Mutating an antibody Fv against a Rhizobiaceae DUF6894 protein

The surface this antibody covered ran from a hydrophobic helix face, across an exposed strand, to a polar patch of loops and arginines. It belonged to a DUF6894 domain-containing protein from Rhizobiaceae. All structures and binding effects here were computed, and none was measured.

Target sequence: MPQRYFFHIRKHNHLQLDPEGVELPSHTAALEEAVEAARELLAVKVRNGEVVNGDQFEITDEKGQIIHVLPFRSVLRLKD

Starting Fv: VH: QVQLQQSGPELEKPGASVKISCKASGYDFTDYGMNWVKQSHGKSLEWIGLINPGDGQTSYNQKFRGKATLTVDKSSSTAYMDLLSLTSEDSAVYFCARDDMDTGLGDYWGSGTPVTVSS VL: DIELTQSPAIMSASPGEKVTMTCSASSSVLYVHWYQQKSGTSPKRWIYDTSKLDSGVPGRFSGSGSGNSYSLTISSVEAEDDATYYCQQETYRPITFGSGTKVEIK

Modelled complex:
Amino acid sequence: MPQRYFFHIRKHNHLQLDPEGVELPSHTAALEEAVEAARELLAVKVRNGEVVNGDQFEITDEKGQIIHVLPFRSVLRLKD
Amino acid sequence: QVQLQQSGPELEKPGASVKISCKASGYDFTDYGMNWVKQSHGKSLEWIGLINPGDGQTSYNQKFRGKATLTVDKSSSTAYMDLLSLTSEDSAVYFCARDDMDTGLGDYWGSGTPVTVSS
Amino acid sequence: DIELTQSPAIMSASPGEKVTMTCSASSSVLYVHWYQQKSGTSPKRWIYDTSKLDSGVPGRFSGSGSGNSYSLTISSVEAEDDATYYCQQETYRPITFGSGTKVEIK
């Protein structure tokens, strides 16, 4: 069943709220959307020469319950 | 030097409550989260919840809602866990474990607080 | 809840042997951590973010995997590796741990 998910961004002690949210069909879809969004945000940070670690999504349902926590760095694919 | 110093062993009767402390030192207490983890004798680890000392936000394992309450005292850099209405099922070792809010749970652990609930 | 199934539950090894243990997740996760716990002590984070060795962890340890399947390998075990190893996921709440693999060194 679709429900609304909120993609809040945590920067240490600061939580940047997502006031609108996005309707998605499942928790798994919300995680997939978060991965994609994190990649987009990291691309901007890299372009601007900014620090790319330290931020994470806190994804909540409509009741404010955290269902996923996704560190932005966890979506990077790096090989030695 | 990061240290998480937990309060000592507890022996309690069924129906009682206990408050376990975890005093943090060697880092800025409000920059990191604090997880609590239960380990029953000879068994795996169970996550109880996480508290962010910076804003007081908590996240609980549903299994422990109503059983455990997480709080912090920023002035003493101490995290607390209250366990309510104790039963023999609550007998375990309870750990606090830091969350660095990036690499996640467990970069530092307390030594554990044994709780024994007499039957 | 995401169930993490570790295999084997118990294994024996002689010094110098290569050992590999596995962690299977009931749904795809983004990464796992591994913890070492010796009898009577607190767990110690050993490998984080699937493959990164935590501070002070010997180079004989390695981690790999993705999605539903993760592993920890010790290239040449030593006596001090006698411990229980747990995998852990935190992509989904609640955070969950595996049942553990006990490694006994002869």

Numbering runs sequentially along each chain. Binder residues carry VH or VL, and residues without that prefix are the target's. At the start, VH faced the polar patch around Arg10, Asn13 and Arg73, while VL covered helix residues Leu31 and Val35 and the stretch from Ile66 to Ser74. Each step was compared with the parent, the best design up to that point.

The first step changed VL threonine 91, in CDR-L3, to tryptophan. The threonine had packed against Leu31 and made a backbone hydrogen bond with His68. Due to this mutation, the predicted interaction was badly undermined. The complex could not be modelled with confidence, so there were no reliable contacts to explain why.

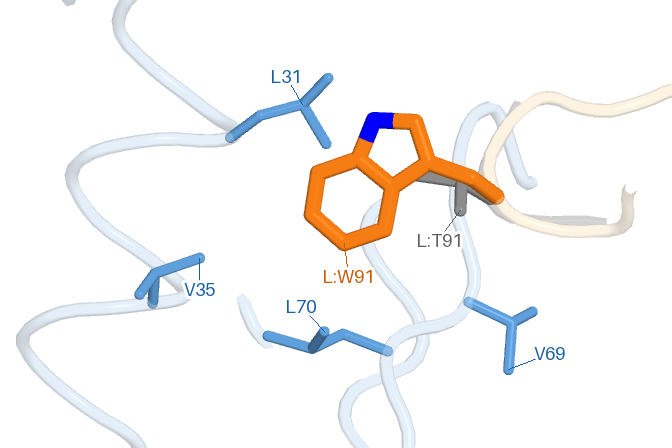
VL threonine 91 to tryptophan near Leu31, Val35, Val69 and Leu70, with the old side chain gray, the new one orange and target residues blue. Throughout, dashed lines are the polar contacts of just the one model drawn; some don't hold up in repeat predictions, and the text doesn't count them.

Next, VL serine 28, which had no consistent contact in CDR-L1, went to isoleucine. In comparison to the parent, this variant showed essentially no change in predicted affinity. The isoleucine only grazed Leu31, probably too far out to bury its hydrophobic surface.

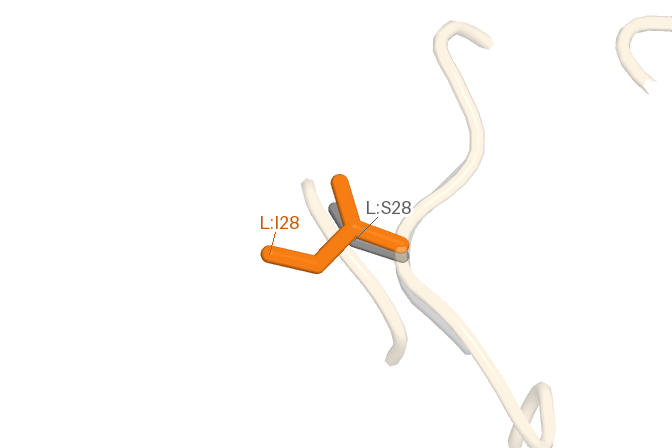
VL serine 28 to isoleucine, with no target residue close enough to draw.

Step three changed both VH aspartate 102 and VL arginine 93 to phenylalanine. The aspartate, in CDR-H3, had lain against Gly54 and formed a salt bridge with Arg73. The arginine, in CDR-L3, had covered Ile66, Ile67 and Val69, pairing backbones with Ile67. With both swapped in, the Fv ended up a much weaker binder in the prediction. No trustworthy binding pose emerged, and neither mutation could be blamed individually.

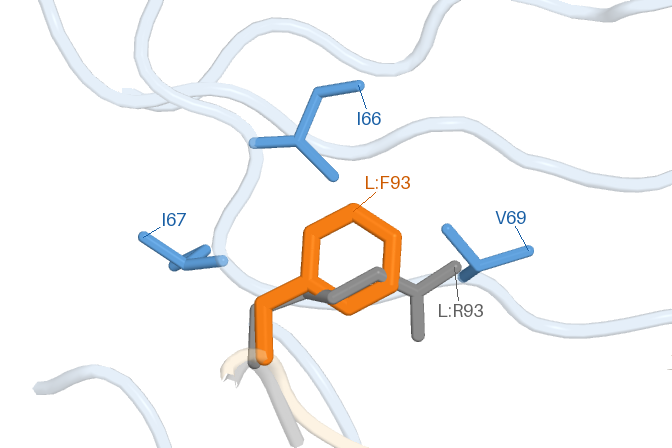
VL arginine 93 to phenylalanine, laid onto the parent's pose beside Ile66, Ile67 and Val69.

VL tyrosine 92, which rested on Leu31 and His68, then became leucine. The mutation undermined the modelled interaction. Leucine kept His68 but lost Leu31, suggesting that it took the longer aromatic side chain to span strand and helix.

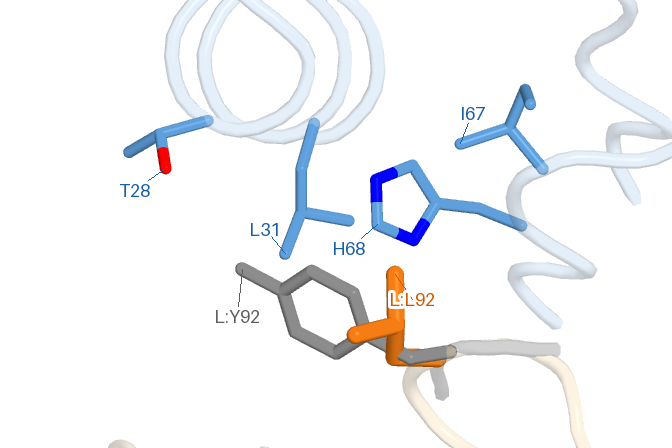
VL tyrosine 92 to leucine, with Thr28, Leu31, Ile67 and His68.

In CDR-H1, VH threonine 30 went to serine. The threonine had made a backbone hydrogen bond with Asn13. Predicted affinity was about level with the parent's. Serine only brushed Asn13, so that bond apparently contributed little.

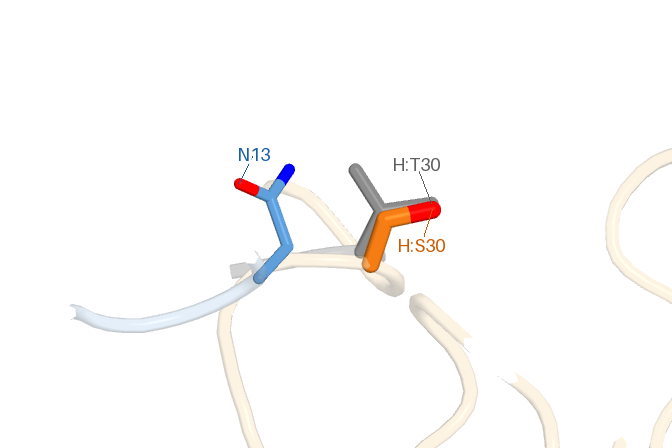
VH threonine 30 to serine, beside Asn13.

Its neighbour, VH aspartate 31, also hydrogen-bonded to Asn13 and was changed to lysine. With lysine swapped in, the Fv was expected to bind much like the parent. A backbone hydrogen bond with His12 appeared, while VH positions 30 and 31 both let go of Asn13. This edge seemed tolerant even of a charge reversal.

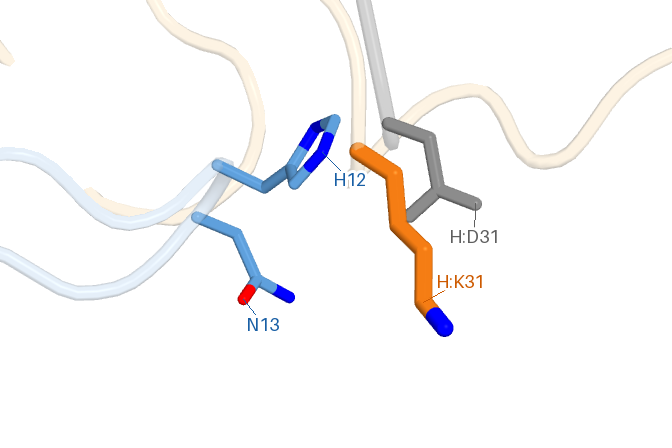
VH aspartate 31 to lysine, with His12 and Asn13.

Step seven combined VH methionine 101 to threonine with VH aspartate 102 to phenylalanine. The methionine had packed on Arg10, and the aspartate on Gly54 and its salt-bridge partner Arg73. Due to the pair, the computed interaction was weakened. Threonine sat against Gln56, phenylalanine lay on Asn53, Gly54 and Arg73, and both made backbone hydrogen bonds with Arg73. These evidently did not repay the lost Arg10 packing and charge pairing, though the two losses could not be separated.

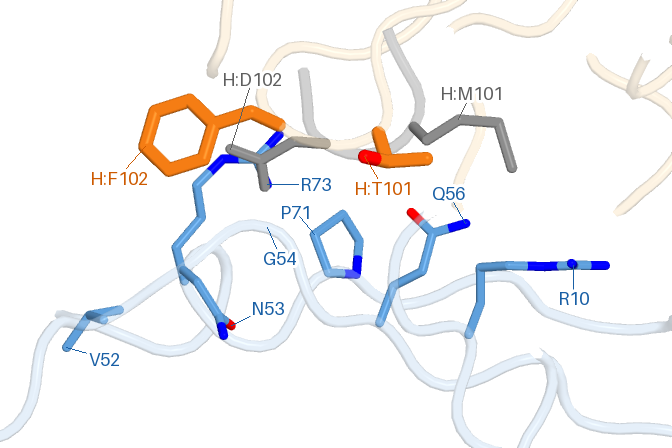
VH methionine 101 to threonine and VH aspartate 102 to phenylalanine, with Arg10, Asn53, Gly54, Gln56 and Arg73 among the residues drawn.

VL tyrosine 31, which lay against Pro71 and Ser74, was replaced by leucine. Relative to the parent, the variant lost predicted affinity. Leucine left Pro71 and hardly reached Ser74, and VL Arg93 slipped off Val69. Aromatic rings stack well on proline, which was probably what leucine could not reproduce.

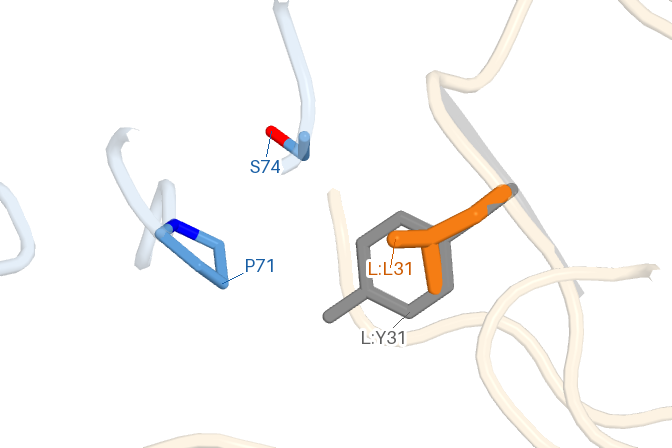
VL tyrosine 31 to leucine, with Pro71 and Ser74.

In CDR-H2, VH asparagine 52 went to arginine. The asparagine had only skimmed Arg10, His12 and Asn13. With arginine swapped in, the Fv ended up a far stronger predicted binder and became the parent. The new side chain packed against Arg10 despite their like charges. VH Gln57 gained a hydrogen bond to Glu58, and VH Met101 gained packing on Gly54 and a backbone hydrogen bond with Gln56. Arginines can stack through their flat guanidinium groups, and nearby acids such as VH Asp55 may have eased the repulsion. The closer fit apparently outweighed losing the Arg73 salt bridges from VH Asp102 and VL Asp49.

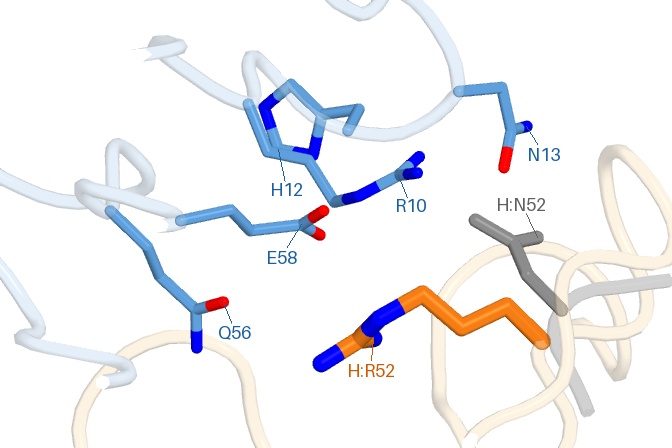
VH asparagine 52 to arginine, with Arg10, His12, Asn13, Gln56 and Glu58.

VL threonine 91 to tryptophan was then tried on this parent, where the threonine still touched Leu31 and bonded to His68. The mutation left the predicted strength of the interaction about the same. This time there was a defined pose, with tryptophan against Ala30, Leu31, Ala34, Ile59, His68 and Leu70, hydrogen-bonded to His68 and backbone-paired with Val69. The contacts did not explain why so much packing brought no gain, and the mutation was not kept.

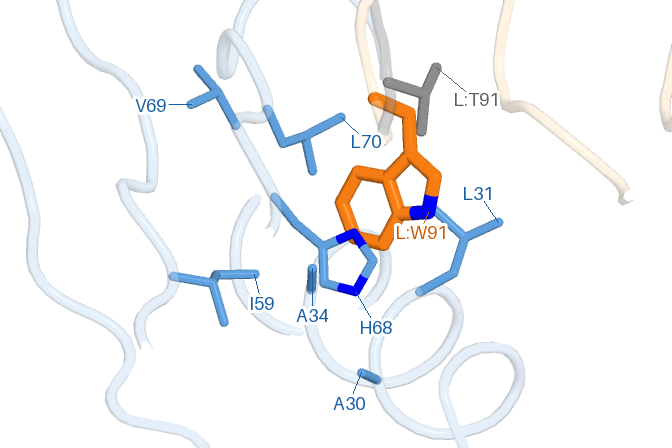
VL threonine 91 to tryptophan, with Ala30, Leu31, Ala34, Ile59, His68, Val69 and Leu70.

VH aspartate 100, in glancing contact with Gln56, next became tyrosine. Compared with the parent, this variant showed a loss of predicted affinity. Tyrosine found no lasting contact, while VH Met101 lost its Gly54 packing and Gln56 bond, and VH Asp102 came off Asn53. The aspartate may have helped shape CDR-H3 for its neighbours.

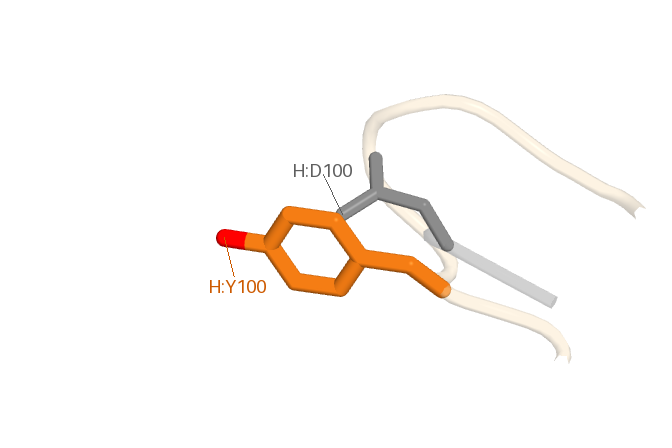
VH aspartate 100 to tyrosine, with no target residue within drawing range.

Step twelve paired VH glutamine 57 to serine with VL leucine 30 to tryptophan. The glutamine had hydrogen-bonded to Arg10 and Glu58, and the leucine had packed on Leu31, Val35 and Leu70. With these swapped in, the Fv was predicted to bind more strongly, and both were carried forward. Serine barely reached Arg10. Tryptophan covered Val35, Leu70, Ser74 and Val75 and hydrogen-bonded to Ser74, while VL Thr91 gained backbone pairing with Val69. A large ring with a polar NH plausibly suited this hydrophobic patch edged by serine, but neither mutation was tested alone.

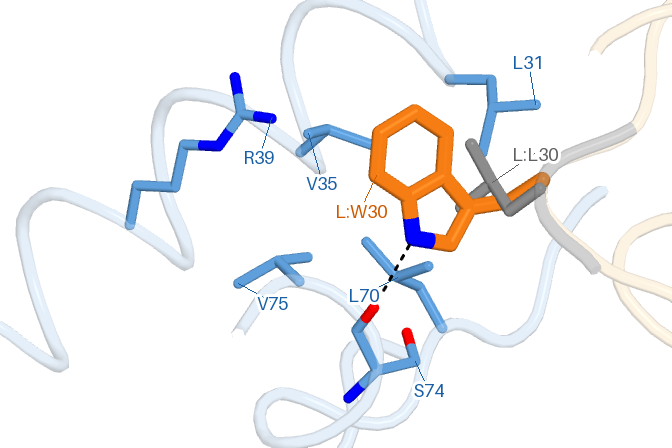
VL leucine 30 to tryptophan, with Leu31, Val35, Arg39, Leu70, Ser74 and Val75.

VH methionine 101 to phenylalanine then came together with VL threonine 91 to glutamate. The methionine had nestled among Arg10, His12, Gly54 and Gln56, and the threonine had touched Leu31 and made backbone bonds with His68 and Val69. Due to these mutations, the modelled interaction was severely undermined. Phenylalanine kept only faint contacts, glutamate lost the His68 bond, and VL Trp30 lost Leu70 and its Ser74 bonds. Salt bridges from VH Arg52 to Glu58 and VH Asp102 to Arg73 did not compensate. A rigid ring replacing a flexible chain, a charge in hydrophobic surroundings, or both could have been responsible.

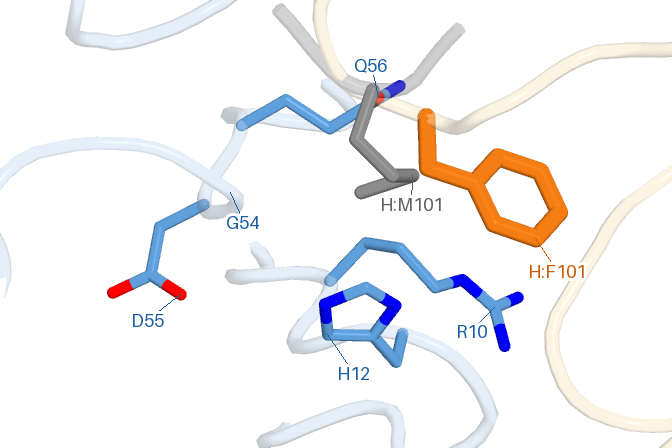
VH methionine 101 to phenylalanine, with Arg10, His12, Gly54, Asp55 and Gln56.

Next came VH arginine 52 to glutamine with VH aspartate 102 to threonine. The arginine had packed on Arg10, and the aspartate had touched Arg73 and hydrogen-bonded to Asn53 and the Gly54 backbone. In comparison to the parent, predicted affinity fell sharply. Glutamine still touched Arg10, but threonine kept only Arg73, and VL Thr91 lost its Val69 pairing. Losing the loop hydrogen bonds, the arginine stacking, or both was the likely cause.

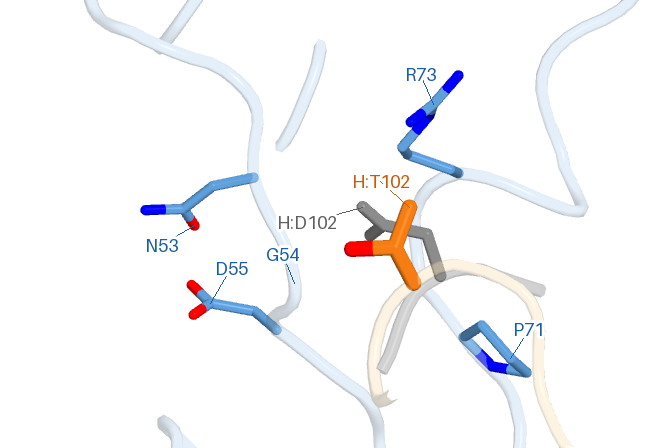
VH aspartate 102 to threonine, with Asn53, Gly54, Asp55, Pro71 and Arg73.

VL serine 28 to alanine was combined with VL tyrosine 48 to glutamate, a framework mutation. The old residues had only grazed Leu31 and Asp80, respectively. With both swapped in, the Fv was expected to bind about as well as the parent, which was retained. Alanine still brushed Leu31 and glutamate had no stable contact, as would fit two peripheral positions.

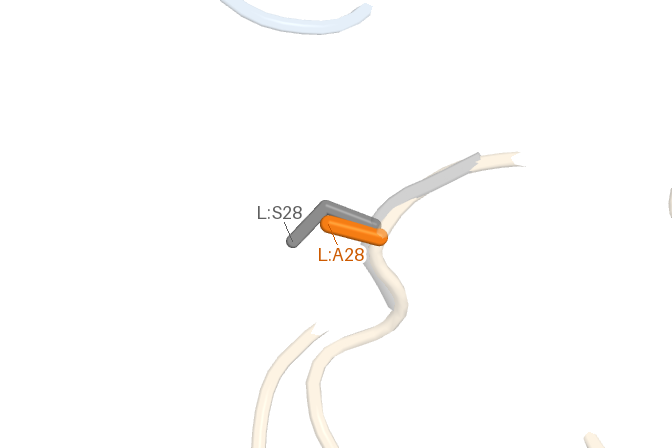
VL serine 28 to alanine, with no target residue near enough to show.

VL threonine 91 to tryptophan was tried again, now with VH Ser57 and VL Trp30 present. The threonine had been touching Leu31 and making backbone bonds with His68 and Val69. Due to the mutation, the predicted interaction was reinforced, and this became the parent. Tryptophan packed between helix and strands on Ala30, Leu31, Ile59, His68, Val69 and Leu70, keeping the backbone bonds and adding a hydrogen bond to His68. VL Trp30 also gained Leu31. The two tryptophans may have supported each other there, although the contacts did not fully explain why the same mutation fared so differently on each parent.

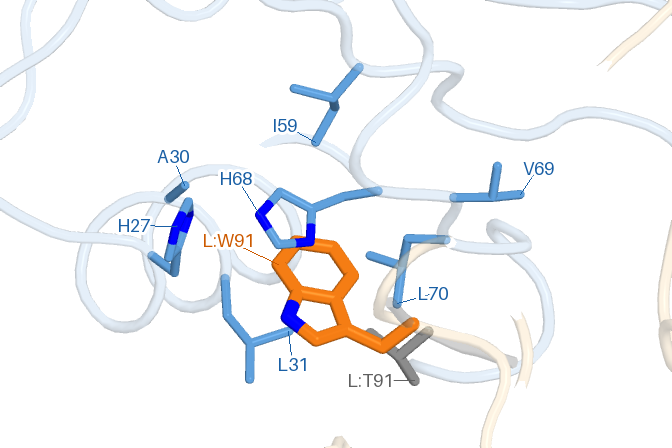
VL threonine 91 to tryptophan, with His27, Ala30, Leu31, Ile59, His68, Val69 and Leu70.

VL arginine 93, still covering Ile66, Ile67 and Val69 and backbone-paired with Ile67, then went to tyrosine. Against the parent, this variant showed a large loss of predicted affinity. Tyrosine kept all those contacts, and VH Arg52 even gained a hydrogen bond to Gln56, so the contacts did not account for the drop. Arginine's charge or flexibility may have mattered.

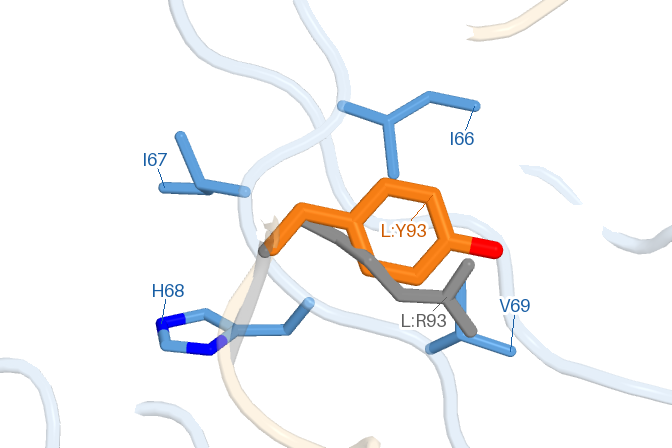
VL arginine 93 to tyrosine, with Ile66, Ile67, His68 and Val69.

The best design overall was the one from step sixteen, carrying VH Arg52, VH Ser57, VL Trp30 and VL Trp91. It had a confidently modelled interface and was predicted to bind far better than the starting Fv.

Final Fv: VH: QVQLQQSGPELEKPGASVKISCKASGYDFTDYGMNWVKQSHGKSLEWIGLIRPGDGSTSYNQKFRGKATLTVDKSSSTAYMDLLSLTSEDSAVYFCARDDMDTGLGDYWGSGTPVTVSS VL: DIELTQSPAIMSASPGEKVTMTCSASSSVWYVHWYQQKSGTSPKRWIYDTSKLDSGVPGRFSGSGSGNSYSLTISSVEAEDDATYYCQQEWYRPITFGSGTKVEIK

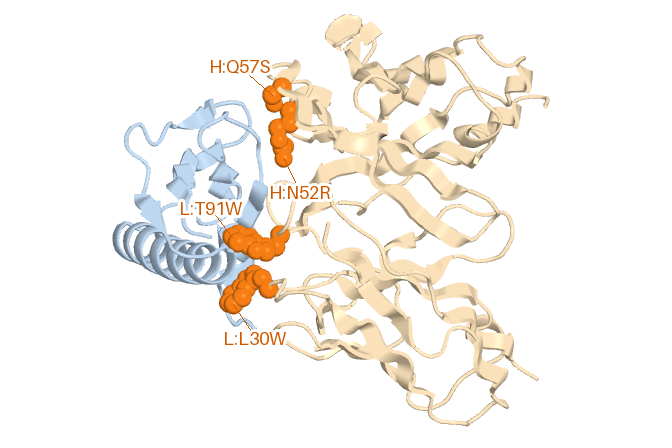
The whole final complex, with the target pale blue, the binder pale orange and the mutated side chains as orange spheres.

On the helix and strand side of this target, the predictions favored large aromatics. That meant tryptophan at VL 30 over Val35, Leu70 and Ser74, tyrosine at VL 31 on Pro71, and tyrosine at VL 92 on His68. Tryptophan at VL 91 suited the space between Leu31 and His68, but helped only once the other kept mutations were present. VL 93, backbone-paired with Ile67, did best as arginine. On the polar side, they favored arginine at VH 52 against Arg10, beside the salt bridge from VH Asp55. They also favored leaving CDR-H3 with VH Asp100, flexible VH Met101 and hydrogen-bonding VH Asp102, though the last two were only ever changed in pairs of mutations.

The predictions argued against aromatics at VH 100 to 102 or VL 93, against shrinking the VL 31 and 92 tyrosines to leucine, and more tentatively against an acid at VL 91. The mutations tried at VH 30 and 31 and VL 28 and 48 made little difference, and salt bridges to Arg73 appeared to matter less than a close fit around Arg10 and Leu31.